# Fitting a minibinder to a bacterial cupin

This site on a cupin from an Acidimicrobiaceae bacterium asks a binder to satisfy several kinds of chemistry at once. Its strands present aromatic rings beside backbone groups that need hydrogen-bond partners, while its tail mixes acidic side chains with prolines. A binder has to cover the greasy parts without stranding the polar ones.

Target sequence: MKVSEKSADGPLVRRIEDSDEENWSNNDGLIVRWWTLLSKDRTPSSGLTAGIAEIPVDAVAPERGHSHDQNEIYFILEGEGTLHTKTGKKHVIKGDAIFLPGGEEHHITNTGLETLKLLYVFDTDSFDDVEYVPPCP

Starting minibinder, 85 residues: MTEEEIKEYAKRLVDIMLETGNIDDLIPVLEELEAKGVTPEQFMEAAREKAKENKPHARKYKLVALAYALLVEGGDPYAVLYNVI

In silico complex, binder last:
């Protein structure tokens, strides 16, 4: 008998230790690391994808960000940074919630003295549904 | 190049992402692919097929295809490679 994949029928509790660390670097060092906590391809959940990201001090960042169709939330858990959009920059600090509507060009940089740690949430089933669109001139 | 050869480039790029995480290592492979004359459309199609075959890494396949399109079209492939959240 095949074991079918299950959707969550009640609350699902996830923690970083339940996820594999993913990370991205260049020759100068670590750029970002993250843990996917909820994503339909890995967890019995739907409708929302969520994880924790950490951006180290001095991480390299692009000049311009990206966009995607999904709405996204960042919530700042530790540290501080700068949210970049097409129209400007905003300082963000611990406890801030950030709503990024679908289509909004954005990226976030660590402009503080400690690791920038944030929750990210997309309004889609899986992180792998997100198709990034590069900045338009 | 054949469709299968193009898909092998997609796999090679994603394997680098998984093994080292070092995005600077992607650039020479993307440049090799460009030198072989593969269009962004050809590579995007191959990457989408690989994404369907490997759902946990589907986003990575799509990212390398987008980075390739930027490189070929004179843009900055790092614009999407730095932004993973």
């Amino acid at each position: 008998m095949k074991v079918s994949e299950k959707s969550a029928d009640g609350p699902l509790v996830r923690r970083i230790e339940d996820s594999d660390e993913e990370n991205w670097s260049n020759n100068d060092g670590l750029i970002v690391r993250w843990w996917t906590l909820l994503s339909k391809d890995r967890t019995p959940s739907s409708g929302l994808t969520a994880g924790i990201a950490e951006i180290p001090v001095d991480a390299v960042a692009p000049e311009r960000g990206h966009s995607h169709d999904q709405n996204e939330i960042y919530f700042i858990l530790e540290g501080e940074g700068t949210l970049h959009t097409k129209t400007g920059k905003k300082h963000v600090i611990k406890g801030d919630a950030i709503f990024l509507p679908g289509g909004e060009e954005h990226h976030i940089t660590n402009t503080g003295l400690e690791t920038l740690k944030l929750l990210y949430v997309f309004d889609t089933d899986s992180f792998d549904d997100v198709e990034y669109v590069p900045p338009c001139p | 190049m054949t469709e299968e050869e193009i898909k092998e480039y997609a796999k090679r790029l994603v394997d680098i992402m998984l093994e080292t995480g070092n995005i600077d290592d992607l650039i020479p492979v993307l440049e090799e692919l460009e030198a072989k004359g593969v269009t962004p459309e050809q590579f995007m199609e191959a990457a989408r097929e690989k994404a369907k075959e490997n759902k946990p890494h589907a986003r990575k396949y799509k990212l390398v295809a987008l980075a390739y399109a930027l490189l070929v079209e004179g843009g900055d492939p790092y614009a999407v490679l730095y932004n993973v959240i």

All structures and binding effects here are computational predictions, with no experimental measurements behind them. Each round applies script-chosen mutations to the incumbent, the best design so far, and compares the two.

## Round 1: G21→W + V84→F

Binder G21, in a loop, pairs its backbone with target S25. Binder V84, near the C-terminus, rests against target W24 and W34 and makes a backbone hydrogen bond to Y132.

The modelled interface deteriorates, so the starting design stays. Binder W21 reaches target W24, but F84 loses the Y132 bond, and the salt bridge from binder K60 to target E22 disappears. The added bulk may unsettle the fit.

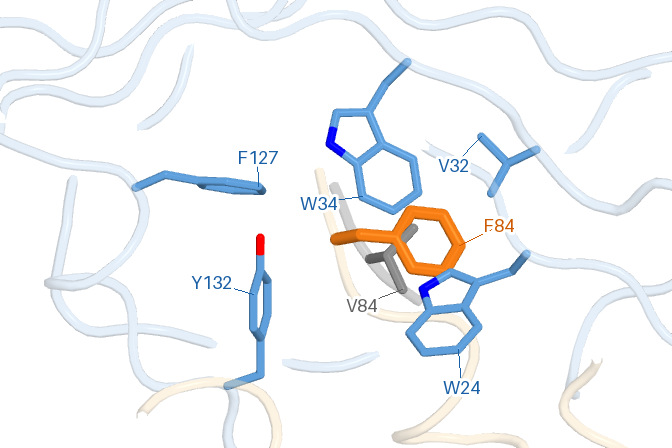
V84→F beside target W24, W34 and Y132, with the old side chain gray, the new one orange and target residues blue. Throughout, dashed lines are the polar contacts of just the one model drawn; some don't hold up in repeat predictions, and the text doesn't count them.

## Round 2: G21→N + I85→F

Binder G21 offers only its backbone pairing with target S25. The terminal I85 sits against target A53, L118 and Y120, with backbone bonds to H66 and Y74.

Predicted affinity increases, and both mutations are kept. Binder N21 adds hydrogen bonding to target S25. F85 exchanges the old backbone bonds for one to target Y132 and extends to V32, I55, Y74 and I108. A ring plausibly fills this hydrophobic pocket better, though the pair shares the credit.

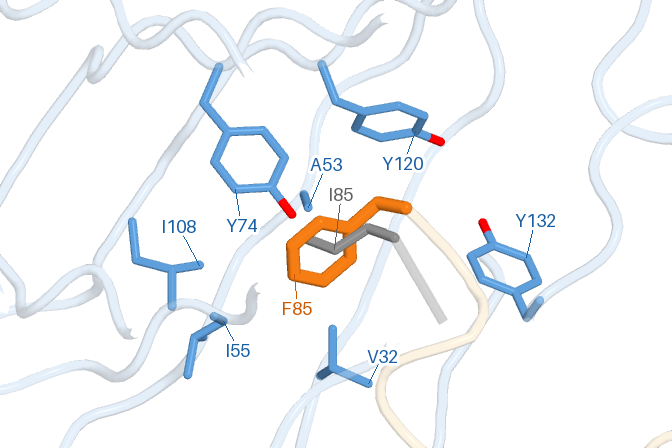
I85→F among target V32, A53, I55, Y74, I108 and Y120.

## Round 3: M17→W + I23→L + L26→Q + G74→F

Binder M17 in helix 1, and I23 and L26 in helix 2, all lean on target W24. I23 also touches target N26 and pairs backbones with S25. Binder G74, in helix 4, has no lasting contact.

This set is predicted to stabilize the complex and becomes the incumbent. Binder W17 spans target W24 and W34 and bonds to the N23 backbone. L23 preserves the backbone pairing, Q26 hydrogen-bonds to target W24, and F74 meets target P135 and P137. Aromatic faces suit proline rings, and glutamine can both cover and hydrogen-bond a tryptophan, so several changes may contribute.

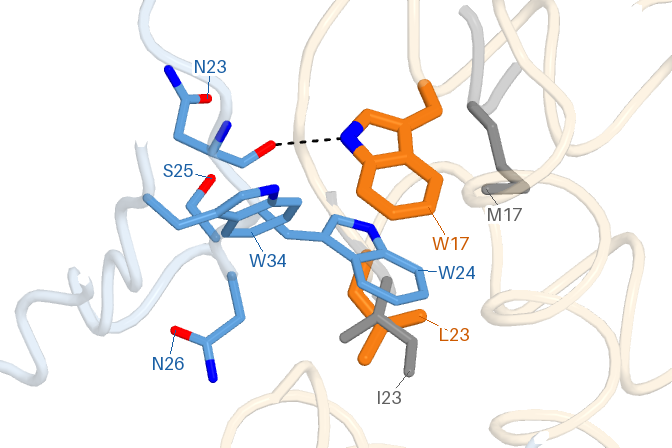
I23→L and M17→W beside target N23, W24, S25, N26 and W34.

## Round 4: N21→D + D24→W

Binder N21 touches target N23 and bonds to S25. Binder D24, in helix 2, lies against target N26 and hydrogen-bonds to the side chain and backbone of N27.

Predicted affinity decreases sharply, and the pair is discarded. Binder D21 loses steady contact, while the new tryptophan touches target N26 and N27 without bonding to them. Trading hydrogen bonds for bulk probably suits this polar loop poorly.

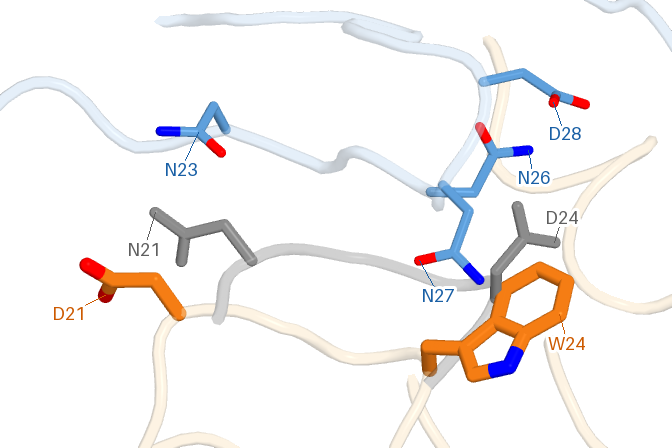
D24→W and N21→D near target N23, N26, N27 and D28.

## Round 5: K55→D + L81→H

Binder K55, in a loop, only grazes target D128. Binder L81, in helix 5, nestles against target W24, N26 and L30.

The modelled interface deteriorates badly, leaving the incumbent in place. Binder H81 gives up that packing and just brushes target I31 and V32, while D55 contacts nothing consistently. Histidine may fit the leucine's niche poorly, and an acid near target D128 could add repulsion.

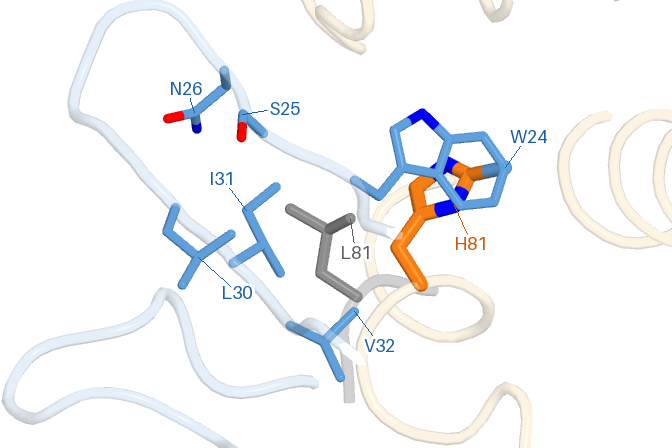
L81→H near target W24, N26, L30, I31 and V32.

## Round 6: A69→I + L81→F

Binder A69, in helix 4, sits against target P134, while L81 contacts target W24, N26 and L30.

Together these are predicted to destabilize the complex severely, and neither stays. Binder I69 scarcely reaches target P134, and F81 retains only W24. Both side chains are larger yet touch less, suggesting that hydrophobicity cannot make up for a mismatch in shape.

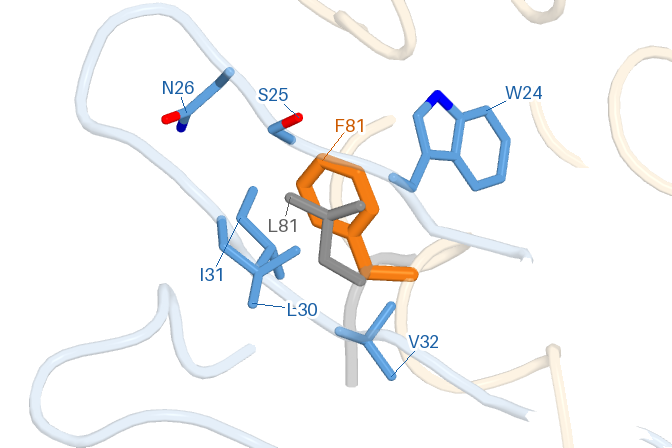
L81→F near target W24, N26, L30 and V32.

## Round 7: Q26→L + F74→D

Binder Q26 covers and hydrogen-bonds target W24, and binder F74 lies against target P135 and P137.

A large decrease in predicted affinity rules the pair out. Binder L26 still touches target W24 but cannot hydrogen-bond through its side chain, and D74 leaves the prolines. Binder W17 also loses target N23 and W34. The result fits a useful role for Q26, F74 or both.

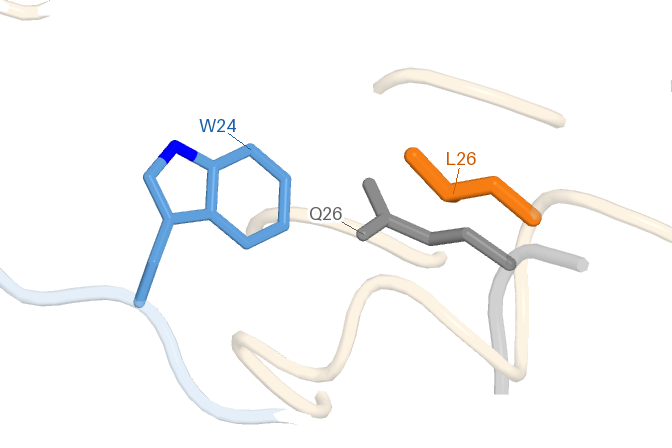
Q26→L beside target W24.

## Round 8: V64→Y + F85→P

Binder V64, in helix 4, touches target W24. Binder F85 occupies the pocket lined by target V32, A53, I55, Y74 and Y120.

The modelled interface deteriorates markedly, and the incumbent holds. The binder shifts its pose, with Y64 still on target W24 and P85 reaching only W34 and Y120. Proline probably underfills the pocket, and tyrosine may crowd the valine's space.

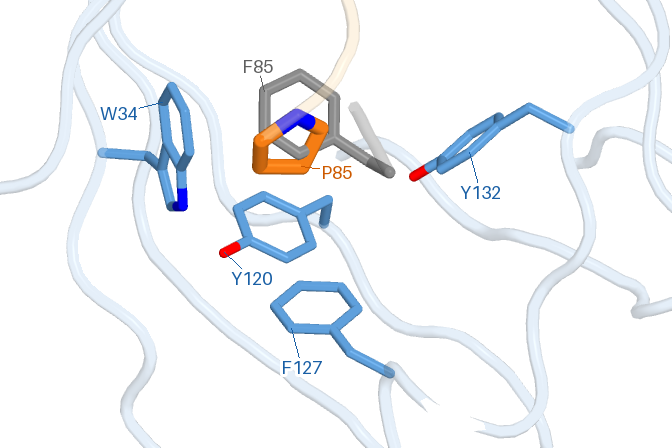
F85→P near target W34, Y120, F127 and Y132, with the old binder laid onto the new pose.

## Round 9: N22→D + D24→M

Binder N22, in the loop before helix 2, and binder D24 both touch target N26 and hydrogen-bond to N27.

Predicted affinity decreases steeply, so both are dropped. Binder D22 merely skims target S25, N26 and N27, and M24 touches N27 without bonding. A new salt bridge from binder K55 to target D128 does not rescue the design, whose weakened hold on the asparagine loop is the likely problem.

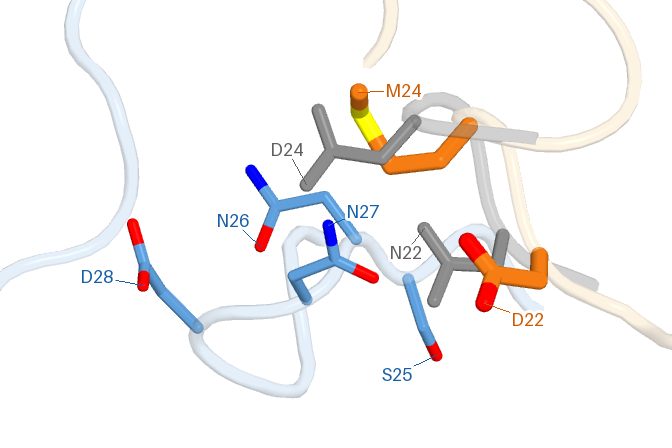
N22→D and D24→M beside target S25, N26, N27 and D28.

## Round 10: D24→E + D76→E

Binder D24 hydrogen-bonds to target N27 and touches N26. Binder D76, in a loop, makes glancing contact with target P62.

The pair is predicted to destabilize the complex strongly and is rejected. Binder E24 keeps the aspartate's contacts, while E76 has no steady partner. Elsewhere, binder W17 and Q26 lose their hydrogen bonds to the target. Longer acids might disturb the local geometry, but the contacts at the mutated positions do not explain so large a loss.

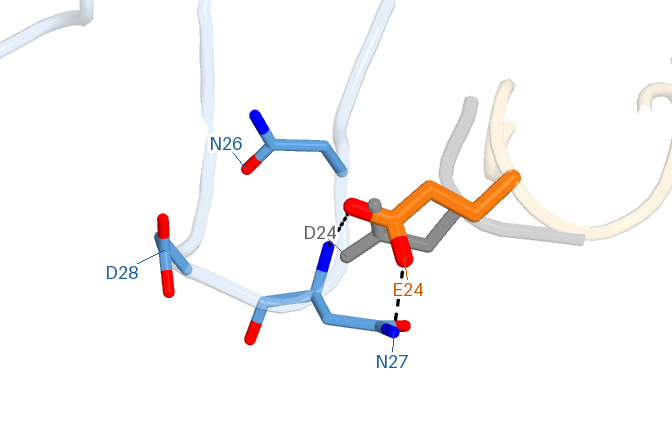
D24→E beside target N26, N27 and D28.

## Round 11: N21→S + M44→R + L70→F + F74→D

Binder N21 engages target N23 and S25. Binder M44, in helix 3, grazes target Y132. In helix 4, L70 brushes target P135, and F74 covers P135 and P137.

The modelled interface deteriorates, and none is retained. Binder S21 keeps the S25 bonds and adds one to target N23, F70 reaches target P134, and R44 and D74 find no stable partners. Losing the ring at binder 74 is again a suspect, although four mutations blur the cause.

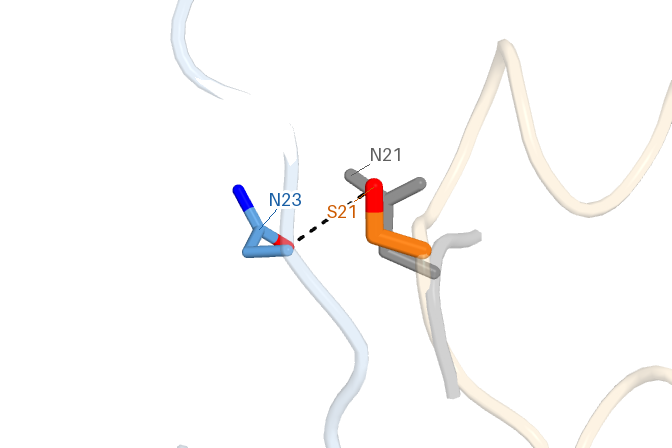
N21→S beside target N23.

## Round 12: V64→D + A67→Y

Both positions lie in binder helix 4 near target W24, which V64 rests against and A67 only brushes.

Predicted affinity decreases drastically, and the incumbent remains. The variant has no reliable binding arrangement, so its contacts cannot be read. A charge and a bulky ring beside the target tryptophan could both be disruptive, but that is conjecture.

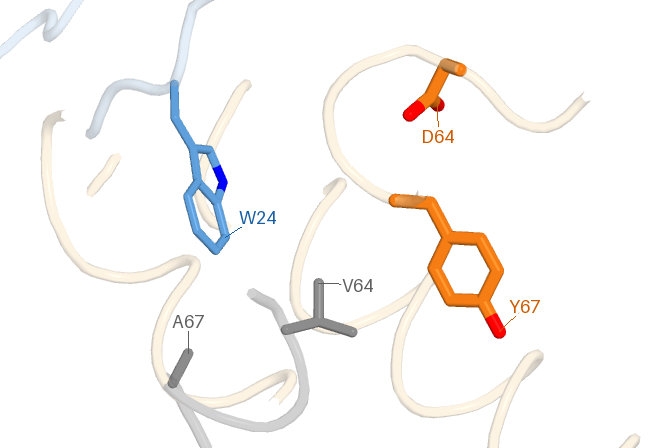
V64→D and A67→Y near target W24, with the variant laid onto the earlier design's pose.

## Round 13: F43→M + L70→F

Binder F43, in helix 3, has no persistent target contact, and L70 hardly reaches target P135.

The modelled interface improves, and both mutations carry forward. Binder F70 now lies against target G65 and P135, while M43 stays off the interface. The ring may help by covering proline, here with F74 intact, unlike in round 11. An indirect effect of M43 is also possible.

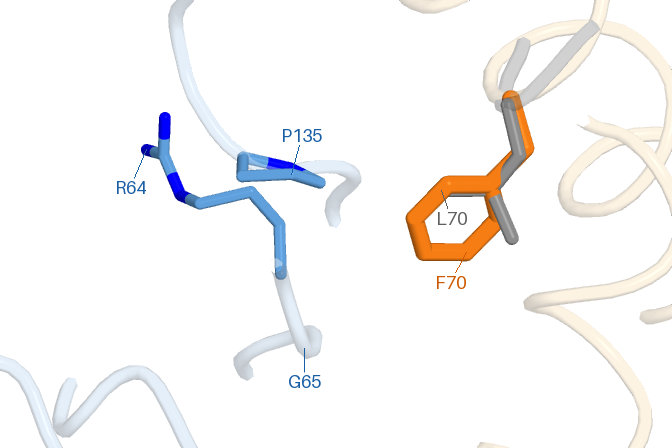
L70→F beside target R64, G65 and P135.

## Round 14: N22→L + V84→I

Binder N22 touches target N26 and bonds to N27, while binder V84 now contacts just target W34.

These are predicted to stabilize the complex and join the incumbent. Binder L22 gives up the hydrogen bond but lies along target S25, N26 and N27. I84 reaches target W24, V32 and W34. Modest aliphatic growth seems to fit where phenylalanine at 84 may have been too much, and the side-chain bond at 22 appears dispensable.

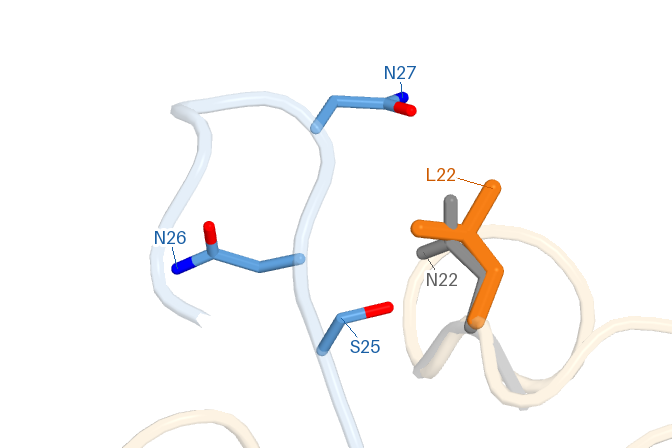
N22→L along target S25, N26 and N27.

## Round 15: N21→D + E73→R + L81→F + F85→N

Binder N21 engages target N23 and S25, and E73, in helix 4, touches target P137. Binder L81 contacts target W24, N26 and L30, while F85 fills its pocket.

Predicted affinity decreases, so the set is left behind. Binder D21 keeps its contacts this time, R73 bonds to the backbone of target P134 and P135, and F81 adds target S25 and V32. However, N85 loses target V32, W34, A53 and I55, despite backbone bonds to H66 and Y74. Poor pocket filling may outweigh the gains.

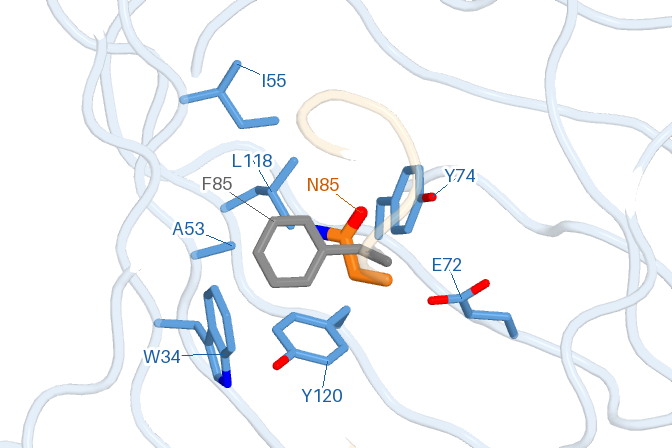
F85→N among target W34, A53, I55, Y74 and Y120.

## Round 16: K55→R + Y82→L

Binder K55 grazes target D128. Binder Y82, in helix 5, touches target L30, D58, P62 and T109 and hydrogen-bonds to D58 and the V60 backbone.

Predicted affinity is essentially unchanged, and the incumbent stands. Binder R55 forms a salt bridge with target D128, while L82 touches only target A59 and P62. Gain and loss may cancel, or neither may matter much.

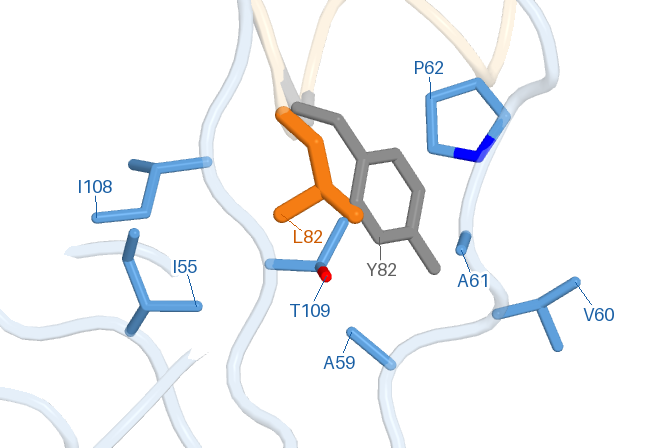
Y82→L near target A59, V60, P62 and T109.

## What the predictions favor

The best design comes from round 14 and also carries the mutations of rounds 2, 3 and 13. Its interface is confidently modelled, with predicted affinity far above the start.

Final sequence: MTEEEIKEYAKRLVDIWLETNLLDDQIPVLEELEAKGVTPEQMMEAAREKAKENKPHARKYKLVALAYAFLVEFGDPYAVLYNIF

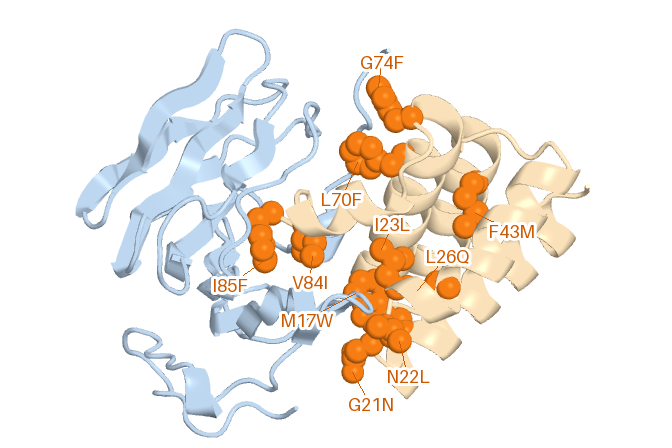
The final complex, with the target pale blue, the binder pale orange and side chains that differ from the start as orange spheres.

Because mutations always came in groups, these preferences are inferences. The predictions favor surrounding target W24 and W34 with fitted hydrophobic side chains, namely binder W17, L23, V64, L81 and I84, with Q26 adding a hydrogen bond. They also favor aromatic rings at binder 85, for the pocket around target A53, I55 and Y120, and at 70 and 74, for the proline-rich tail.

On the polar side, they favor backbone pairing from binder N21 and L23 to target S25, leucine alongside at 22, and aspartate at 24 for target N27. Binder R48, K60 and K62 supply positive partners for target E131 and E22, although these positions were never varied.

The choices to avoid are those seen only in designs with lower predicted affinity: aspartate at binder 21, 22, 64 or 74, rings at 64, 81 or 84, proline or asparagine at 85, and every tested replacement of D24, even glutamate.